Designing a nanobody against a PIN family toxin

The surface this nanobody covers is mostly loop, with some helix and strand alongside, and it offers a mix of exposed backbone, polar side chains and aromatic rings. It belongs to a putative PIN family toxin from a Thiotrichaceae toxin-antitoxin system.

Target sequence: MIIVLDTNVIIAALRSKSSASYQLLSLMEQGKLDCLLSVPLLLEYEAVLKREENRQATQLSMESIDIVLDMLCALGTETPIFYLWRPKLSDPQDDMVLELAVNGQADAIVTFNVKDFGDAPGEFGIELLTPGQFLHSLRQEQ

Starting nanobody: DVQLQESGGGLVQAGGSLRLSCAASGSISSFTKTGWWRQAPGKEREFVARISSDGSTVLADSVKGRFTISIDSAENTLALQMNRLKPEDTAVYYCFAFRGVNYWGQGTQVTVSS

Here is the predicted structure of the unmutated complex.
């Protein structure tokens, strides 16, 4: 199962260990999920996690955020980006997620911002799921 | 390294059928995903179909019910059966195979005349 985690899922996972988003990171640590990364996506994770409002929400120091990013980098699958098509989403950061998913042959994008992607992932055979929806679908396939 | 070669393209009348094949230089079963994209003149390349190593398939909405993707392990080929072809299906069809990165074939032309 190959997925892309949108940045809002990473933030939610670090805010609460009881969240569906946190369970996804636990599965990744167990080697049960292949999470794609690109350099642009990792840089966005860093920038967003280090904003003051998110540091307060997660209660993480700069050093703890660096440790999390190092873990994601070690566990994730680095994916080269080769532009086969032009992005058509209104938010350039959502385009970056979709580009990664397409280049990495992802099965799903996991995000809370389902509306912002619209029908675009489906054009490439990529499901668009919230963390809870993805966990539910994964348990039914076992 | 990995080399992919498409075959089976050609000219066909609307409503007709074609079967595309993709031969791999290595074992086709070694790839976690294989499939097809296409590019019509003046348009961006678009997804057509993908088959995963577990046998699950995904097809683009525009071809669902008309196209079938399969792997022939004995022939070491990926196949795309294209039925009820429309002029809109006219494109160069590219085979891909994925194992950490994508490998692409050179493409085969499919032309559907009315």
């Amino acid at each position: 199962m190959i997925i892309v985690l949108d940045t809002n899922v990473i933030i939610a996972a670090l805010r609460s260990k009881s969240s569906a988003s946190y369970q996804l990171l636990s599965l990744m640590e167990q080697g049960k999920l292949d999470c794609l990364l690109s350099v642009p996506l990792l840089l966005e994770y860093e920038a967003v996690l280090k904003r003051e409002e998110n540091r307060q929400a997660t209660q993480l120091s700069m050093e703890s955020i660096d440790i999390v990013l190092d873990m994601l980098c070690a566990l994730g699958t680095e994916t080269p980006i080769f532009y086969l098509w032009r992005p058509k989403l209104s938010d350039p950061q959502d385009d970056m997620v979709l580009e990664l998913a397409v280049n990495g042959q992802a099965d799903a994008i996991v995000t809370f911002n389902v509306k912002d992607f619209g029908d675009a992932p489906g054009e490439f055979g990529i499901e668009l799921l919230t963390p809870g929806q993805f966990l539910h679908s994964l348990r039914q396939e076992q | 390294d990995v080399q992919l070669q498409e075959s089976g393209g050609g000219l066909v009348q609307a409503g007709g059928s074609l079967r595309l094949s993709c031969a791999a230089s290595g074992s086709i079963s070694s790839f976690t995903k294989t499939g097809w994209w296409r590019q019509a003149p003046g348009k961006e390349r678009e997804f057509v179909a993908r088959i995963s190593s577990d046998g699950s398939t995904v097809l683009a909405d525009s071809v669902k019910g008309r196209f079938t993707i399969s792997i022939d392990s004995a022939e070491n080929t990926l196949a795309l059966q294209m039925n009820r072809l429309k002029p809109e299906d006219t494109a160069v069809y590219y085979c891909f195979a994925f194992r950490g990165v994508n490998y692409w074939g050179q493409g085969t032309q499919v032309t559907v005349s009315s």

The structures are modeled, and every effect on binding is an estimate that has not been tested experimentally. Numbering runs sequentially along each chain, without an antibody scheme. All changes are in the binder, and each candidate is compared with the parent sequence, meaning the best design so far.

The first candidate combines R50L, V58T and N102Y, which basically push predicted binding far downward. In the parent, CDR2 residues R50 and V58 meet target G125, through a backbone hydrogen bond and packing respectively. N102 in CDR3 hydrogen-bonds to target Q105 and the backbone of target N103. The candidate has no reliable pose. Leucine cannot replace arginine's hydrogen bond, but any of the changes could be responsible.

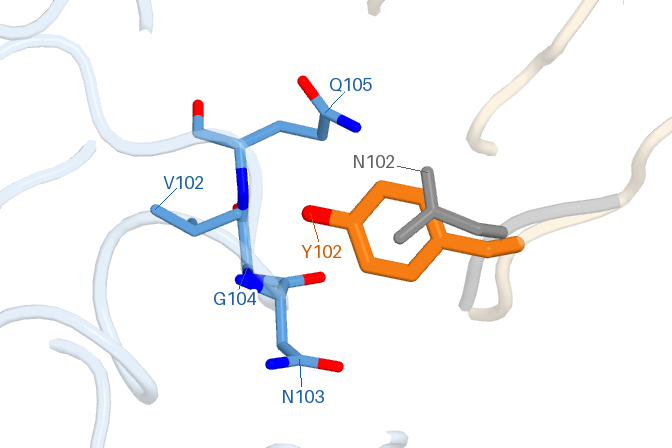
N102Y laid onto the parent pose near target N103 and Q105, with the old side chain gray, the new one orange and target residues blue. Here and below, any dashes link polar atoms that lie close in one sampled model; a bond that most other predictions lack is treated as absent in the text.

Bottom line on K33E, F96A and F98W: much poorer predicted binding. K33 in CDR1 normally forms a salt bridge with target D107 and bonds to the backbone of target Q105, while F96 and F98 in CDR3 rest against that glutamine. No convincing complex emerges. Putting glutamate near aspartate is a plausible problem, though it comes mixed with reshaped packing.

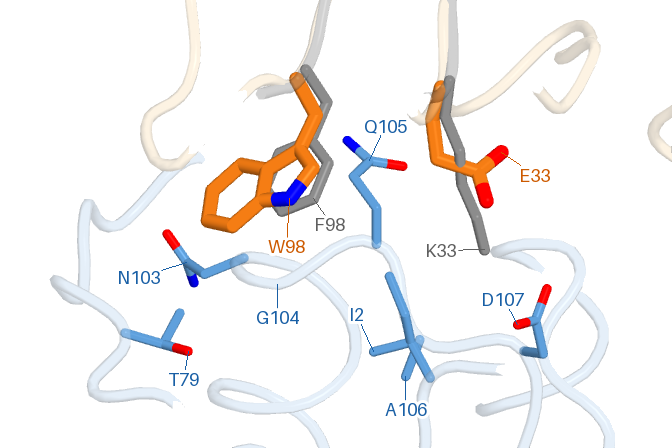
F98W and K33E laid onto the parent pose near target I2, Q105 and D107.

Taken as a set, K33N, F98S and V101L appear to strongly disfavor binding in the model. Asparagine lacks the charge to pair with target D107, and serine lacks the ring that covers target I2, G104 and Q105. Binder V101 in CDR3 has no consistent contact at this stage. With the pose uncertain, those losses are only likely explanations.

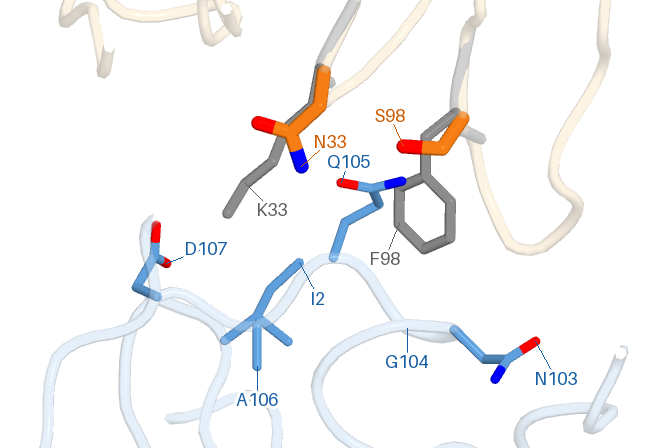
K33N and F98S laid onto the parent pose near target I2, G104, Q105 and D107.

What is modeled in this case is T32Q, and it appears to enhance binding. Threonine at this CDR1 position has no steady partner, whereas the longer glutamine just grazes target I2 and D34. Packing against target Q105 also passes from binder N102 to K33. These small shifts do not clearly explain the gain, but T32Q joins the parent sequence.

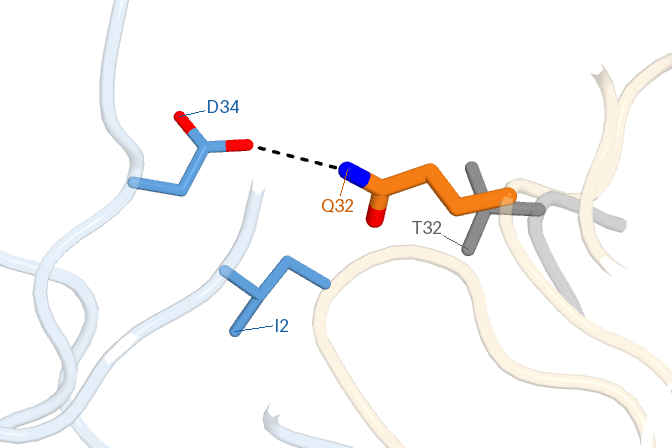
T32Q beside target I2 and D34.

Basically, Q32N, K33S and N102Q together send predicted binding sharply downward. They shorten the amide near target I2, remove the charge facing target D107 and lengthen the amide that bonds to target N103 and Q105. Hydrogen bonds are sensitive to reach, so even N102Q could matter, but there is no dependable pose in which to check.

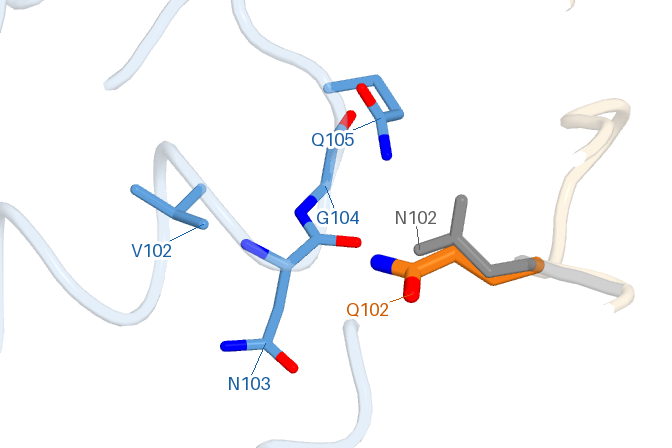
N102Q laid onto the parent pose near target N103 and Q105.

The bottom line on S52R is much poorer predicted binding. This small CDR2 serine only brushes target D107. Arginine might seem to offer a salt bridge there, yet the candidate cannot be placed with confidence. Perhaps it is too bulky, or crowds binder K33 with extra positive charge.

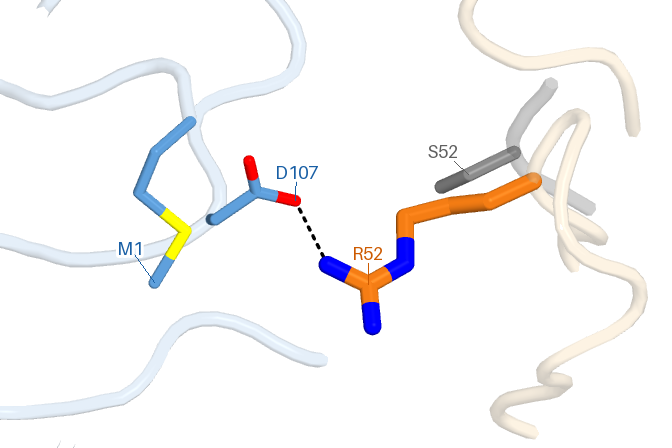
S52R beside target M1 and D107.

Taken on its own, F98Y appears to favor binding in the model. The ring still lies against target G104 and Q105, and the residue now hydrogen-bonds to the G104 backbone. The likely benefit is that the hydroxyl adds a polar anchor without sacrificing packing. The parent sequence now carries T32Q and F98Y.

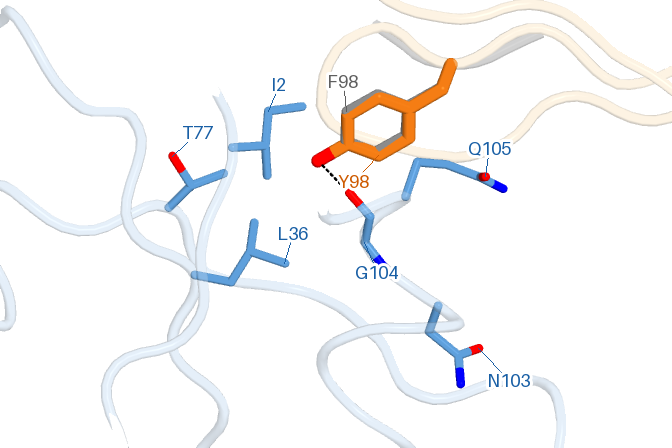
F98Y beside target I2, G104 and Q105.

Modeled next are Q32H, R50M and N102G, which appear to impair binding severely. In the parent, Q32 makes only glancing contact, R50 bonds to the backbone of target F124 and G125, and N102 bonds to target N103 and Q105. Methionine and glycine cannot supply those side-chain hydrogen bonds, which may be why no clear pose forms, although the individual effects are unresolved.

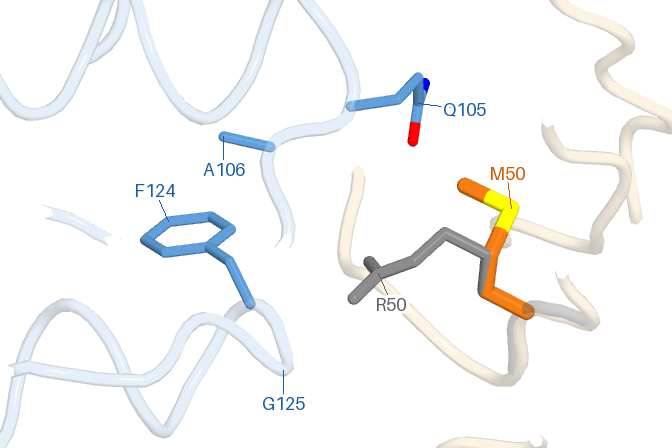
R50M laid onto the parent pose near target F124 and G125.

Basically, K33R pushes predicted binding a long way down. Lysine leans on target Q105 while pairing with target D107, and with arginine the complex is no longer well defined. Since the charge is preserved, the site probably also depends on lysine's reach and compact tip.

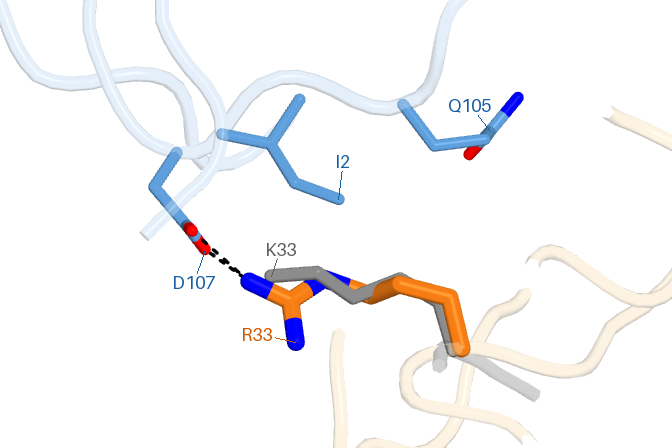
K33R beside target I2, Q105 and D107.

Bottom line on F96Y, Y98W and G100A: far weaker binding is expected. These CDR3 changes enlarge both rings resting on target Q105, remove the hydroxyl that reaches target G104 and restrict a glycine with no steady contact. Crowding, a lost hydrogen bond or altered loop shape could each contribute, and the pose is too uncertain to say which.

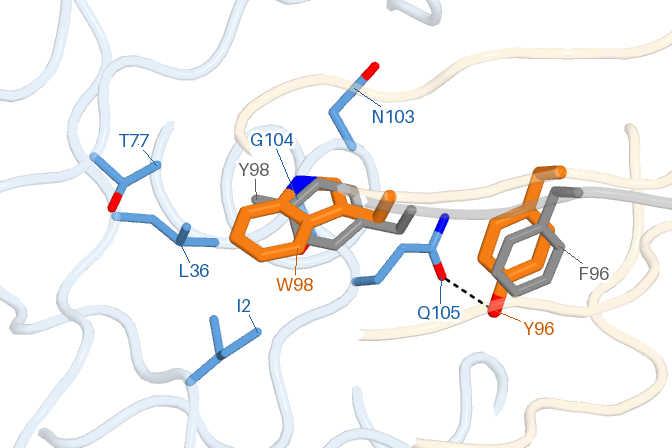
Y98W and F96Y beside target N103, G104 and Q105.

Taken on its own, F96T is predicted to strongly disfavor binding. Where phenylalanine sits against target Q105, the short, polar threonine hardly reaches it. Binder Y98 also loses its hydrogen bond to target G104, and framework F47 loses contact with target G125. This suggests that packing at position 96 helps seat the wider interface.

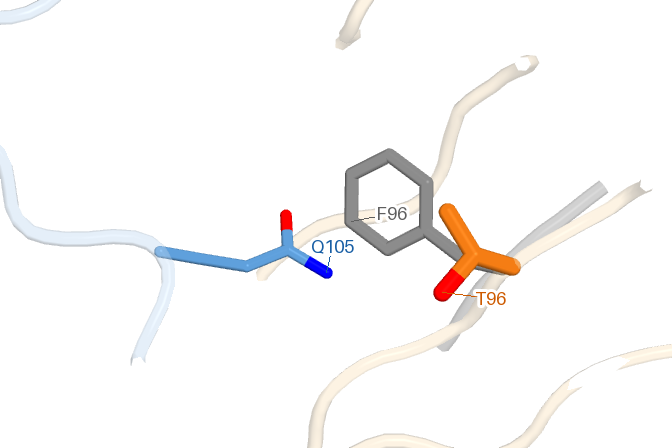
F96T beside target Q105.

What is modeled here is K33S alone, and it appears to impair binding, though less severely than K33R. The salt bridge to target D107 and the packing on target Q105 disappear. The binder adopts a different pose, with serine touching target E123 and bonding to its backbone. Lysine therefore seems to help set the binder's orientation.

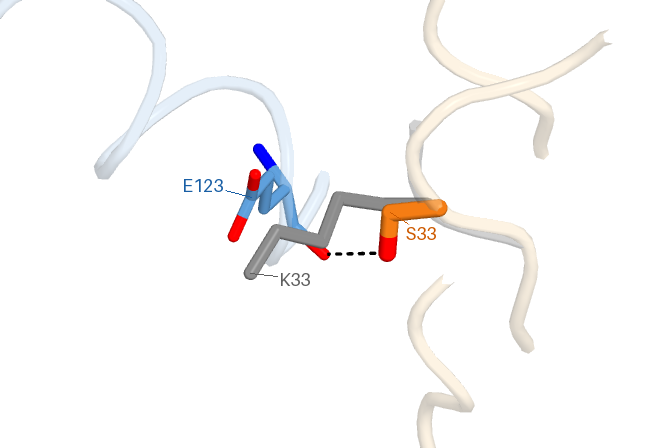
K33S near target E123, with the parent binder laid onto the new pose.

Basically, S29L, Q32T and F96L together push predicted binding upward. Position 29 in CDR1 has no consistent contact before or after, and restoring T32 gives up the faint touch on target I2 and D34. L96 keeps the packing against target Q105, so a sizable hydrophobic side chain seems sufficient without a ring. The contacts do not explain the gain, and no single change can take credit. All three enter the parent sequence.

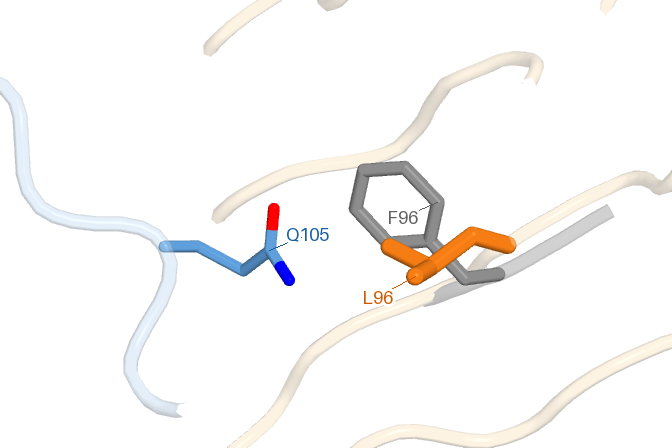
F96L beside target Q105.

For V101P, the bottom line is much poorer predicted binding. In the current parent, this CDR3 valine rests against target P80, while the proline candidate finds no reliable placement. Proline constrains the backbone and removes its amide hydrogen, so it may distort the loop carrying binder Y98 and N102.

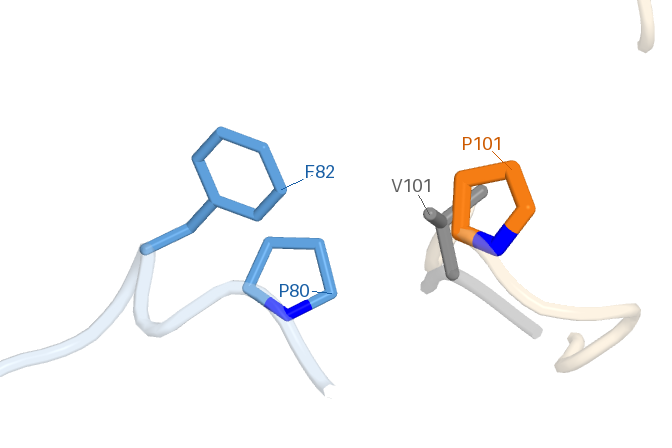
V101P laid onto the parent pose near target P80 and F82.

Taken alone, R50N appears to heavily disfavor binding in the model. Arginine reaches the backbone of target F124 and G125, and without it the pose becomes uncertain. Asparagine can donate hydrogen bonds but is probably too short. A need for both length and donors would also fit the leucine and methionine candidates, though those carry other changes.

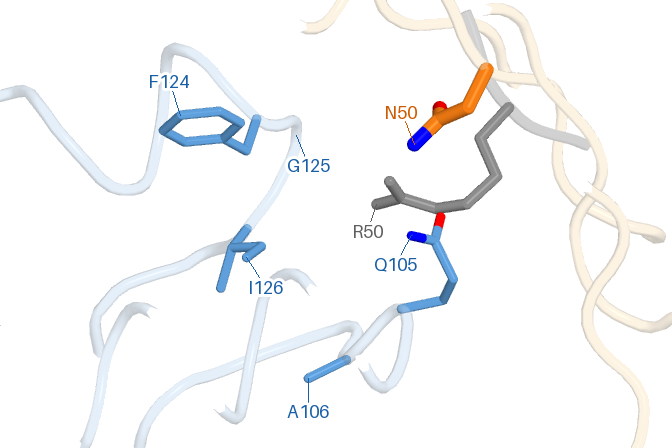
R50N laid onto the parent pose near target F124 and G125.

What is modeled in this case is V58I, and it appears to impair binding greatly. Valine sits against target G125, whereas isoleucine yields no trustworthy pose. Packing on glycine means packing directly on backbone, which may leave no room for an extra carbon.

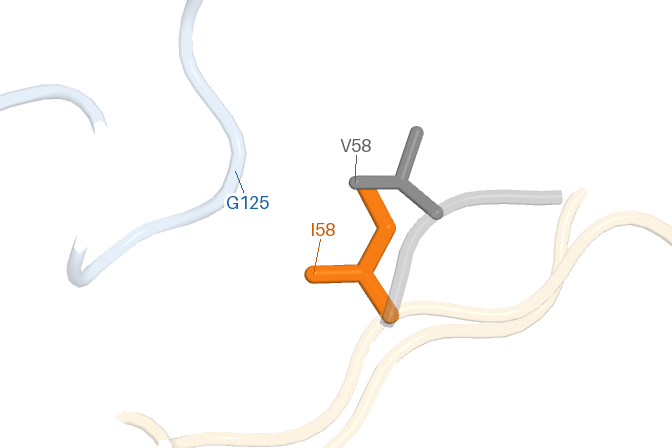
V58I beside target G125.

The best design overall carries S29L, F96L and F98Y, with position 32 back at its original threonine. It is predicted to bind far better than the starting nanobody, with moderate confidence in the modeled interface.

Final nanobody: DVQLQESGGGLVQAGGSLRLSCAASGSILSFTKTGWWRQAPGKEREFVARISSDGSTVLADSVKGRFTISIDSAENTLALQMNRLKPEDTAVYYCLAYRGVNYWGQGTQVTVSS

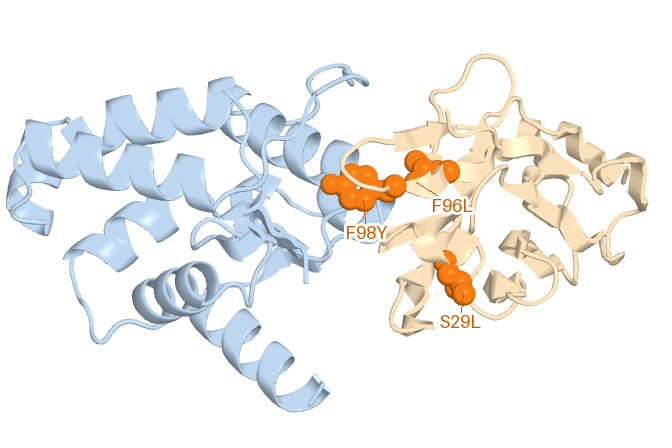
The whole final complex, with the target pale blue, the binder pale orange and side chains that differ from the start as orange spheres.

For this target, the predictions favor a binder that surrounds target Q105 and hydrogen-bonds to nearby backbone. That means lysine at binder position 33 to pair with target D107, a substantial hydrophobic residue such as leucine at 96, tyrosine at 98 to reach target G104, and asparagine at 102 for target N103 and Q105. The case for N102 is less direct, since it is never changed alone.

Around target F124 and G125, they favor the long hydrogen-bond donor R50 and the compact V58 on the binder, while binder V101 suits target P80. The framework adds packing, with W37 on target W85, V102 and F124, E44 on target W85, and F47 on target E123 through G125, although no candidate varies these positions.

The predictions argue against replacing binder K33 or R50, and against arginine at 52, a small side chain at 96 or proline at 101. Even conservative changes such as K33R and V58I fare poorly in the models, so fit appears to matter here as much as chemical class.